# Fitting an antibody Fv to a DUF4160 protein

The surface this antibody covers is mostly helical, with a short stretch of strand and loop alongside. It mixes exposed leucines and a valine with acidic side chains and lysines, offering both oily patches and charged partners. It belongs to a bacterial DUF4160 domain-containing protein.

Target sequence: MSPTVLRLGAYRFFFYSREESKPHVHVEEGNNTAKFWIEPVELAESHGFTTRKLHKIEQLVEDNVDLILKEWRGFHA

Starting heavy and light variable domains: VH: EVQLVQSGAEVKKPGSSVKVSCKASGGINFSYSISWVRQAPGQGLEWMGGINLALDMANYAQKFQGRVTITADESTSTAYMELSSLRSEDTAVYYCARKRQRRLDGDVSWGQGTLVTVSS VL: NFMLTQPHSVSESPGKTVTISCTRSSGDIEGFSVYWYQQRPGSAPTTVIYRYDKRPSGVPDRFSGSIDSSSNSASLTISGLKTEDEADYYCQSREVNPYYPVFGGGTKLTVL

Co-folded model of the target and the binder:
């Protein structure tokens, strides 16, 4: 069960697990997936996305980092 | 350092359309979003719509849905806003604004504004 | 949709400190970046605060931003008030799903 943090276009941003203490977010578009650290924003893992899409996704994470951190703290409270 | 230069003032008749341009000296690409904001005489700022180049999506305020079209041409570093079916209450200064989608320098740059006057 | 409520006007003497509030009607102020714009008469707006409390290059450090989650509000504080600070000030925040930025109604600052 993976709660959605936000949706932007075809991208779904979500938290996968409550077990990891370092803030991060997962993103999916169809069968493509990635994981980004938040403090600082940095790609951790990727499957299926092109480099250009990963750069675009990084910009979207950067633009929404305050919301993601707020939801992360609520999810791991 | 970033300059947003908009097209000149226009006088339009009711029922016509206007297309305002906004050229960004720092470019227009997926690192940016472009918003269009208007200000009627003596009034506050009102968001009309924008384009997010990382998503390749335009969004419009409900009030303007169906009358406004926002586009961007990366090769000329120019964004456009077209407002159709003009009425006298559309008389306003129209601004473009460019936001870089980066946490540490997400500052917003504004164009100089374009006065559009709608009168018979 | 949500609203941002600002006082219509504030005034204060040169050298003093003024605070302009911006209260969000629904959704949490935290998580939805707040921007502050200054607009002098006849001019385009300029950004004085981005992402709650950050100053663009060239904005004096006497401008500061803050939030208060308990009152669901943001504030712009201008210390050491100068006559050139006389302007209209707008806050802006947003929803992100869908993306929908909203401006406050604006506050006219008079420096007496």
């Amino acid at each position: 069960m993976s709660p959605t943090v936000l949706r932007l276009g075809a991208y779904r941003f979500f938290f996968y697990s409550r077990e990891e203490s370092k803030p991060h977010v997962h993103v999916e578009e169809g069968n493509n997936t990635a994981k980004f650290w938040i403090e600082p924003v940095e790609l951790a893992e990727s499957h299926g996305f092109t480099t250009r899409k990963l750069h675009k996704i990084e910009q979207l994470v950067e633009d929404n980092v305050d919301l993601i951190l707020k939801e992360w703290r609520g999810f791991h409270a | 350092e970033v300059q947003l230069v908009q097209s000149g003032a226009e006088v339009k008749k009711p029922g016509s359309s206007v297309k305002v341009s906004c050229k960004a000296s720092g470019g227009i690409n997926f690192s940016y979003s472009i918003s269009w904001v208007r200000q009627a005489p003596g009034q506050g700022l009102e968001w009309m719509g924008g384009i997010n180049l990382a998503l390749d999506m335009a969004n419009y305020a409900q009030k303007f849905q169906g009358r406004v079209t926002i586009t961007a041409d990366e090769s000329t570093s120019t964004a456009y806003m077209e407002l159709s079916s003009l009425r006298s209450e559309d008389t306003a200064v129209y601004y473009c604004a460019r936001k870089r989608q980066r946490r540490l320098d997400g500052d917003v740059s504004w164009g100089q504004g374009t006065l559009v006057t709608v009168s018979s | 949709n949500f609203m941002l409520t600002q006082p219509h006007s504030v005034s204060e003497s040169p050298g003093k400190t003024v605070t302009i509030s911006c209260t969000r009607s629904s959704g949490d102020i935290e998580g939805f970046s707040v921007y502050w714009y200054q607009q002098r008469p006849g001019s385009a707006p300029t950004t004085v605060i981005y992402r709650y409390d950050k100053r663009p290059s060239g904005v004096p450090d006497r401008f500061s931003g803050s939030i208060d989650s308990s009152s669901n509000s943001a504030s712009l504080t201008i210390s050491g008030l100068k006559t050139e600070d006389e302007a209209d000030y707008y806050c802006q925040s947003r929803e992100v799903n869908p993306y929908y930025p909203v401006f406050g109604g604006g506050t006219k600052l008079t420096v007496l």

None of these binders has been made or assayed; all structures and binding effects are predictions. Antibody residues are marked heavy or light, and all others belong to the target. Numbering runs sequentially along each chain and follows no antibody scheme. Each variant is built on, and compared with, the best design so far, called the incumbent.

## Light G31A

Light Gly31, in CDR-L1, forms a backbone-to-backbone hydrogen bond with target Leu67. In your opinion, does alanine push affinity up or down?

Up, by prediction, and the variant becomes the incumbent. The alanine rests against Leu67 and Lys70, while light Glu30 gains a salt bridge to Lys70. The added methyl group probably fills a little space beside those target side chains.

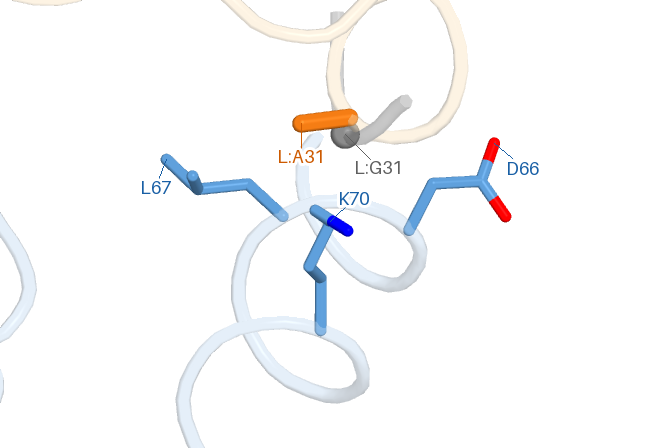
Light G31A is shown with the old residue in gray, the new one in orange, and target Asp66, Leu67 and Lys70 in blue. Each close-up shows one of several predicted models, with close polar atoms joined by dashes; the text follows the consensus of the predictions, so the two can differ.

## Heavy L55I

Heavy Leu55, in CDR-H2, nestles among target Leu8, Tyr11 and Leu60. With its isomer isoleucine there, would the antibody be worse at binding the target, or better?

Far worse, as computed. No reliable bound arrangement emerges, so there are no new contacts to inspect. Isoleucine branches closer to the backbone, and this hydrophobic patch may need leucine's particular shape.

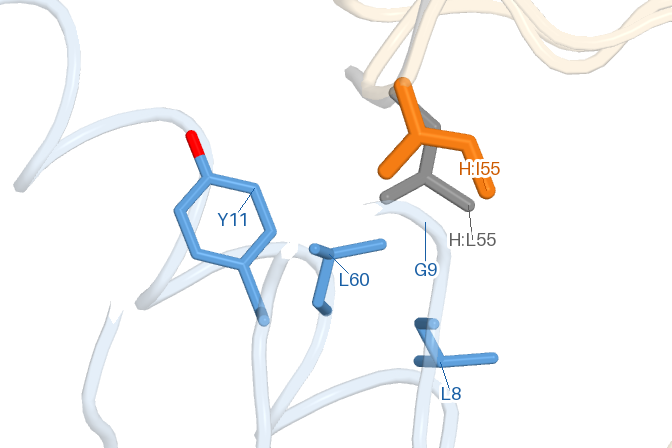
Heavy L55I is shown beside target Leu8, Gly9, Tyr11 and Leu60.

## Heavy R103Y

Heavy Arg103, in CDR-H3, lies against target Val65. Would you label a change to tyrosine a gain, a loss or neutral?

A predicted gain, and it is carried forward. Tyrosine spreads across Glu62, Val65 and Asp66, with a backbone hydrogen bond to Glu62 and a hydrogen bond to Asp66. Heavy Gln101 also picks up contact with Gln59. A broad ring with a polar tip seems suited to a valine flanked by acids.

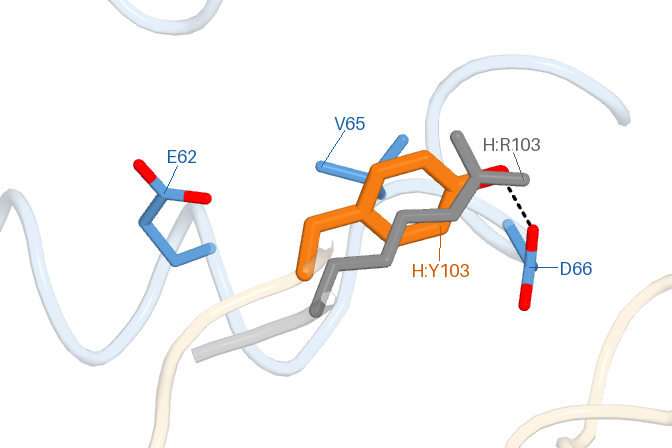
Heavy R103Y appears with target Glu62, Val65 and Asp66.

## Light R94F

Consider phenylalanine in place of light Arg94, a CDR-L3 residue that hydrogen-bonds to the backbone of target Asp63. Does it raise, lower or preserve binding?

It lowers predicted binding sharply, leaving no dependable model of the complex. The phenyl ring cannot donate that hydrogen bond, and is probably out of place at such a polar spot.

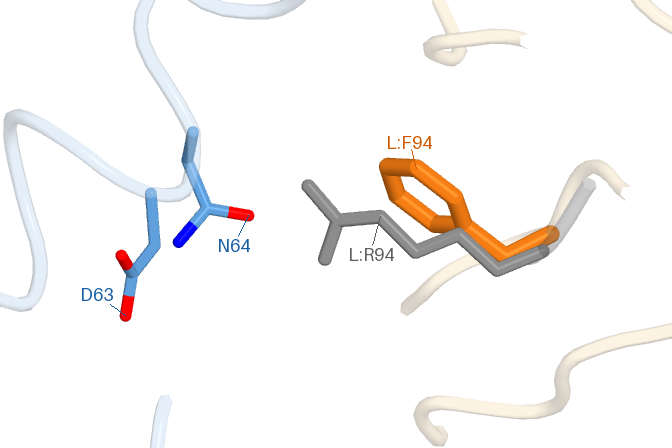
Light R94F is drawn near target Asp63 and Asn64.

## Heavy R102E

Heavy Arg102, in CDR-H3, only grazes target Glu62. Which way do you think glutamate moves affinity?

Far down, in the prediction, and the antibody cannot be placed with confidence. So faint a contact hardly explains the drop. Repulsion might, since the mutation puts a negative charge near Glu62 and Asp63.

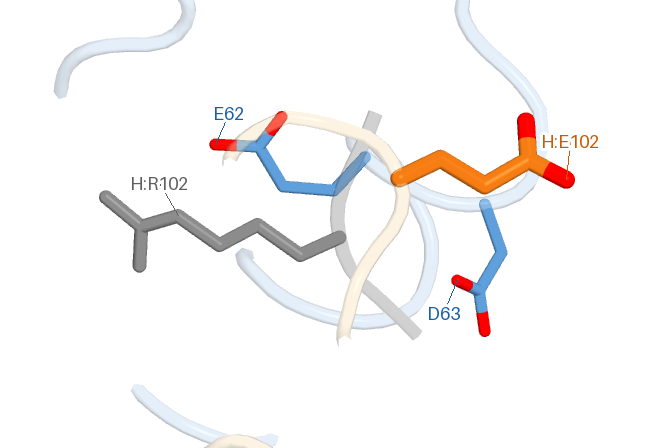
Heavy R102E is shown with target Glu62 and Asp63.

## Light Y52N

Light Tyr52, in CDR-L2, leans on target Asp66. Hypothetically, would asparagine make this a better binder or a worse one?

A much worse one, by prediction, with no trustworthy bound structure. The small amide probably cannot cover the surface that the ring does.

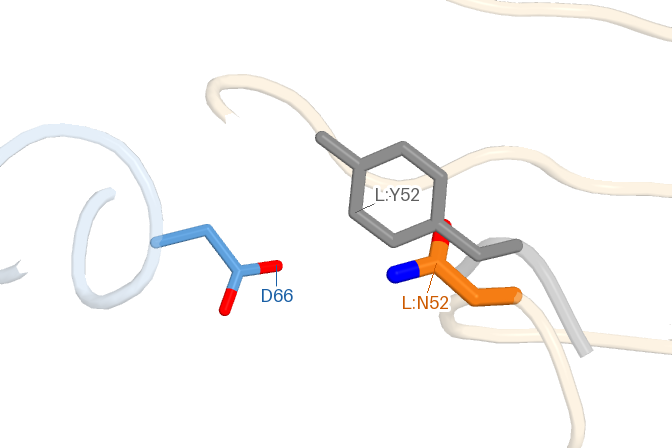
Light Y52N appears beside target Asp66.

## Light R51W

Light Arg51, also in CDR-L2, forms a salt bridge with target Asp66. Does tryptophan count as a gain, a loss or neutral?

A large computed loss, and how the variant would sit is uncertain. Tryptophan removes a positive charge facing an acidic stretch and adds rigid bulk. Either could be responsible.

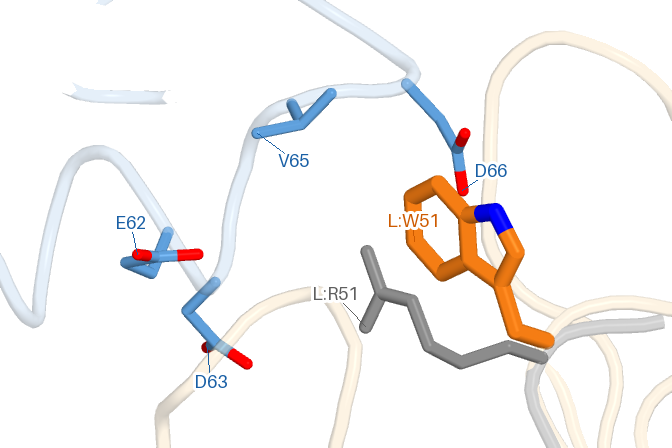
Light R51W is laid onto the earlier design's pose, with target Glu62, Asp63, Val65 and Asp66.

## Heavy Y103N

Consider asparagine for heavy Tyr103, which covers target Glu62, Val65 and Asp66 and hydrogen-bonds to both acids. Is binding raised, lowered or preserved?

Lowered, as modelled, so tyrosine stays. Asparagine merely brushes Glu62. Elsewhere, heavy Arg102 settles against Glu62 and light Glu30 against Lys70, while heavy Ala54 leaves Lys56. The shorter side chain apparently cannot span the patch.

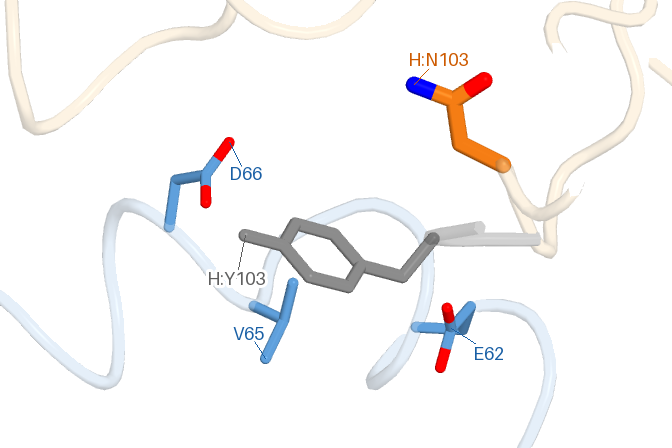
Heavy Y103N is drawn with target Glu62, Val65 and Asp66.

## Heavy Q101R

Heavy Gln101, in CDR-H3, sits against target Gln59 and Asp63. Would you expect arginine to send affinity up or down?

Steeply down, by prediction, with no convincing placement on the target. A positive charge near Asp63 sounds attractive, but heavy Lys99 and light Arg94 already lie by that residue, and another long cation may crowd them.

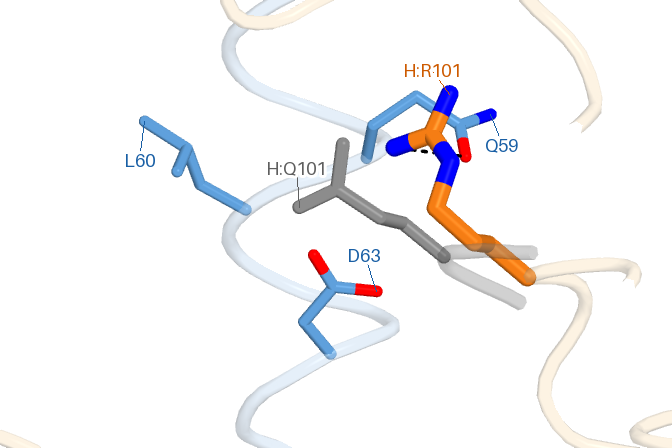
Heavy Q101R is shown near target Gln59, Leu60 and Asp63.

## Heavy Q101I

Suppose heavy Gln101, still touching target Gln59 and Asp63, becomes isoleucine. Would binding be better or worse?

Far worse, as computed. Yet isoleucine touches Gln59, Glu62 and Asp63, and light Arg94 gains a hydrogen bond to Asn64, although heavy Ala54 loses Lys56. These contacts do not explain so large a drop. Branching next to the backbone may strain the loop.

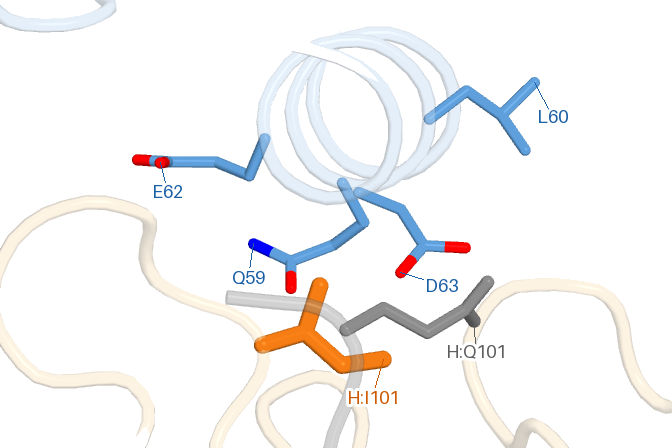
Heavy Q101I appears with target Gln59, Leu60, Glu62 and Asp63.

## Heavy Q101L

Here leucine takes the place of heavy Gln101 against target Gln59 and Asp63. Is the label gain, loss or neutral?

Gain, in the prediction, making this the incumbent. Leucine keeps both contacts and adds a backbone-to-backbone hydrogen bond with Asp63. Light Arg94 bonds to Asn64, but it does so with isoleucine too, so that cannot be the whole reason. Leucine, like glutamine, is unbranched next to the backbone, and may fit where arginine is too long and isoleucine too wide at its base.

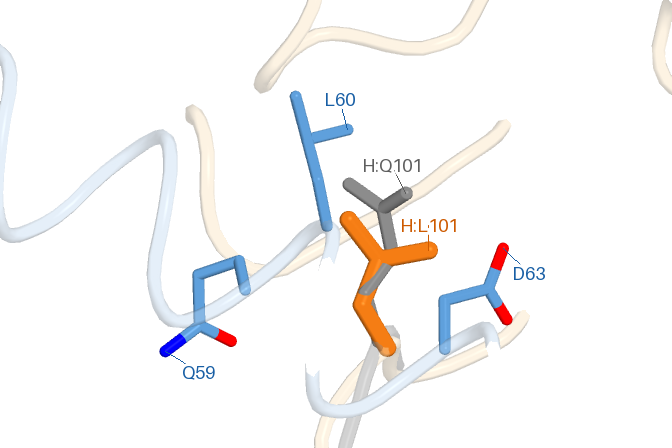
Heavy Q101L is drawn beside target Gln59, Leu60 and Asp63.

## Heavy L104T/light E30D

Consider threonine for heavy Leu104, a CDR-H3 residue without lasting target contact, together with aspartate for light Glu30, which forms a salt bridge from CDR-L1 to target Lys70. Does the pair raise, lower or preserve binding?

It raises predicted binding, and both mutations are kept. The aspartate retains the salt bridge and also lies against Lys70, while the threonine finds no steady partner on the target. A snugger charge pair or an indirect effect on CDR-H3 could contribute, but neither mutation is tried alone.

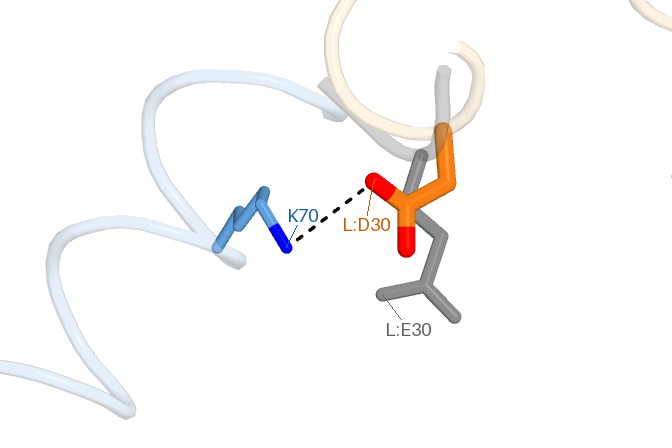
Light E30D is shown with target Lys70.

## Light R94K

Light Arg94 now forms a salt bridge with target Asp63 and hydrogen-bonds to its backbone and to Asn64. In your view, does lysine push affinity up or down?

Down, as modelled. Lysine keeps only the bond to the Asp63 backbone. Charge alone seems insufficient: arginine's forked guanidinium group can reach several acceptors at once, in a way neither lysine nor phenylalanine matches.

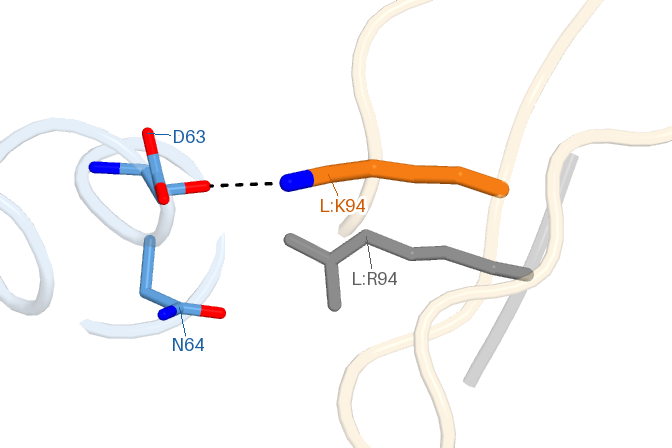
Light R94K appears near target Asp63 and Asn64.

## Heavy N52I

Heavy Asn52, in CDR-H2, makes only glancing contact with target Leu60 and Asp63. Hypothetically, would the isoleucine variant bind better or worse?

Neither, by prediction, and the incumbent stands. Isoleucine just skims Leu60. Light Tyr99 gains contact with Leu8 and hydrogen bonds to Asp63 and Asn64, a reminder that extra contacts need not improve a design.

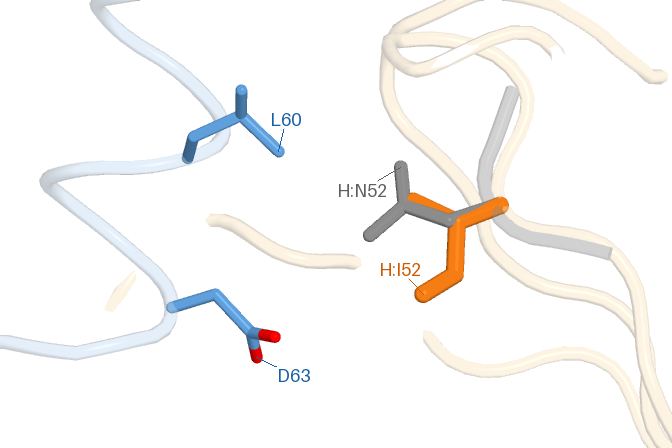
Heavy N52I is drawn with target Leu60 and Asp63.

## Heavy Y103K

Heavy Tyr103 spans target Glu62, Val65 and Asp66. How would you label a lysine there: gain, loss or neutral?

A computed loss. Lysine touches only Val65. Salt bridges appear from heavy Arg102 to Glu62 and from light Arg51 to Asp66, but apparently do not make up for tyrosine's coverage and hydrogen bonds.

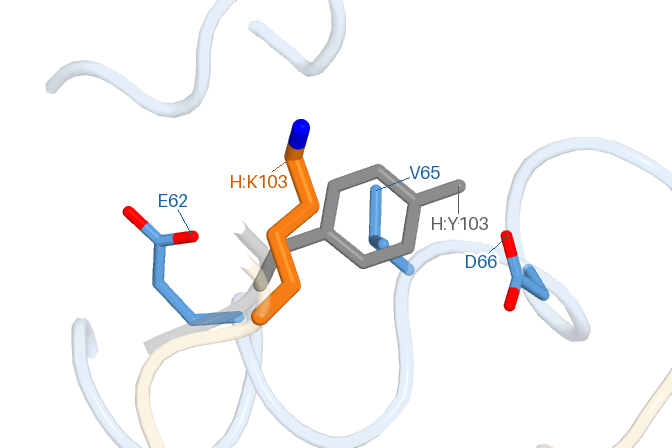
Heavy Y103K is shown beside target Glu62, Val65 and Asp66.

## Heavy L101H

Consider histidine for heavy Leu101, which touches target Gln59 and Asp63 and shares a backbone hydrogen bond with the latter. Does it raise, lower or preserve binding?

It roughly preserves predicted binding, so leucine stays. Histidine keeps both contacts without the hydrogen bond, which suggests that bond is dispensable. Like leucine, it branches one carbon farther out than isoleucine, so shape may matter more than oiliness.

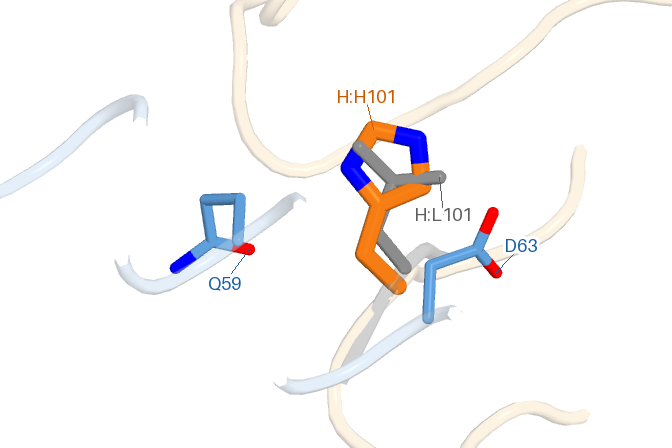
Heavy L101H appears with target Gln59 and Asp63.

## Heavy L53M

Heavy Leu53, in CDR-H2, scarcely reaches target Lys56. Do you think methionine moves affinity up or down?

Neither direction, it seems from the prediction, and the mutation is not kept. Methionine has no persistent target contact, though light Val96 gains one with Leu67. The position is probably too peripheral for this mild swap to matter.

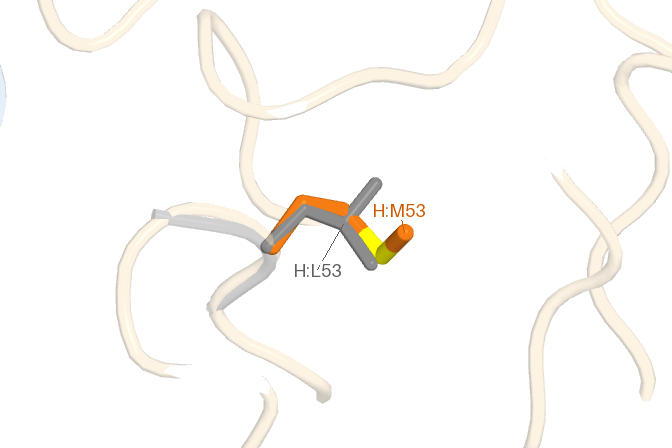
Heavy L53M is shown with no target residue near enough to draw.

## Heavy Y103R

Heavy Tyr103 still lies across target Glu62, Val65 and Asp66. With its neighbours now changed, would restoring arginine give a worse binder or a better one?

A worse one, as computed. Arginine contacts only Val65, while heavy Arg102 meets Glu62 and light Arg51 forms a salt bridge with Asp63. As with asparagine and lysine, losing tyrosine's ring and hydrogen bonds is the likely cost.

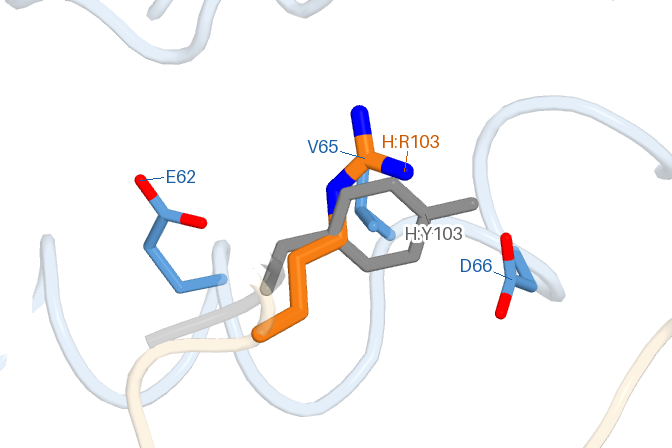
Heavy Y103R is drawn near target Glu62, Val65 and Asp66.

## Heavy Q101L/R103Y/L104T with light E30D/G31A

This combination is the best design overall. It is predicted to bind far better than the starting antibody, and its interface is modelled with confidence.

Final sequences: VH: EVQLVQSGAEVKKPGSSVKVSCKASGGINFSYSISWVRQAPGQGLEWMGGINLALDMANYAQKFQGRVTITADESTSTAYMELSSLRSEDTAVYYCARKRLRYTDGDVSWGQGTLVTVSS VL: NFMLTQPHSVSESPGKTVTISCTRSSGDIDAFSVYWYQQRPGSAPTTVIYRYDKRPSGVPDRFSGSIDSSSNSASLTISGLKTEDEADYYCQSREVNPYYPVFGGGTKLTVL

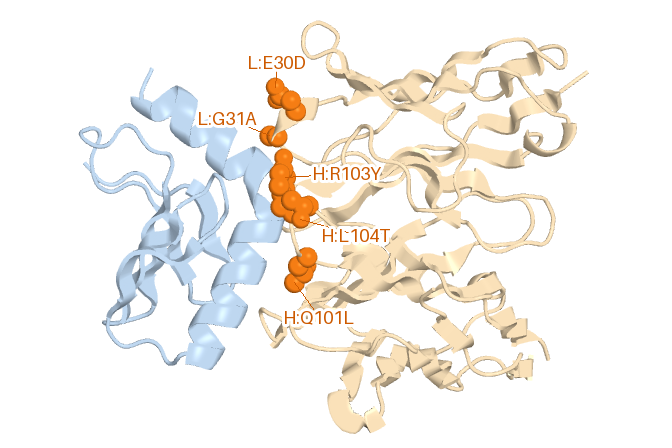
The whole final complex shows the target in pale blue, the binder in pale orange, and side chains that differ from the start as orange spheres.

## What does this target want from a binder?

Along the acidic helical stretch, the predictions favor tyrosine at heavy 103, covering Glu62, Val65 and Asp66, and leucine or histidine at heavy 101, against Gln59 and Asp63. Positive residues surround them: light Arg94 engages Asp63 and Asn64, and heavy Lys99 pairs with Asp63. Heavy Arg102, light Arg51 and light Tyr52 also look worth keeping, although they are not steady contacts in the final model.

On the flanks, the predictions favor leucine at heavy 55 for the Leu8, Tyr11 and Leu60 patch, alanine at light 31 beside Leu67, and acids at light 28 and 30 facing Lys70. Heavy Phe30 lies along the helix, light Phe32 covers Leu67 and heavy Asp56 pairs with Lys56, though no variant probes these.

The changes to avoid, by the same predictions, are isoleucine at heavy 55 or 101, arginine at heavy 101, shrinking heavy Tyr103 or light Tyr52, and replacing the retained arginines near the acids. Positive charge is no general remedy, since both lysine and arginine trail tyrosine at heavy 103.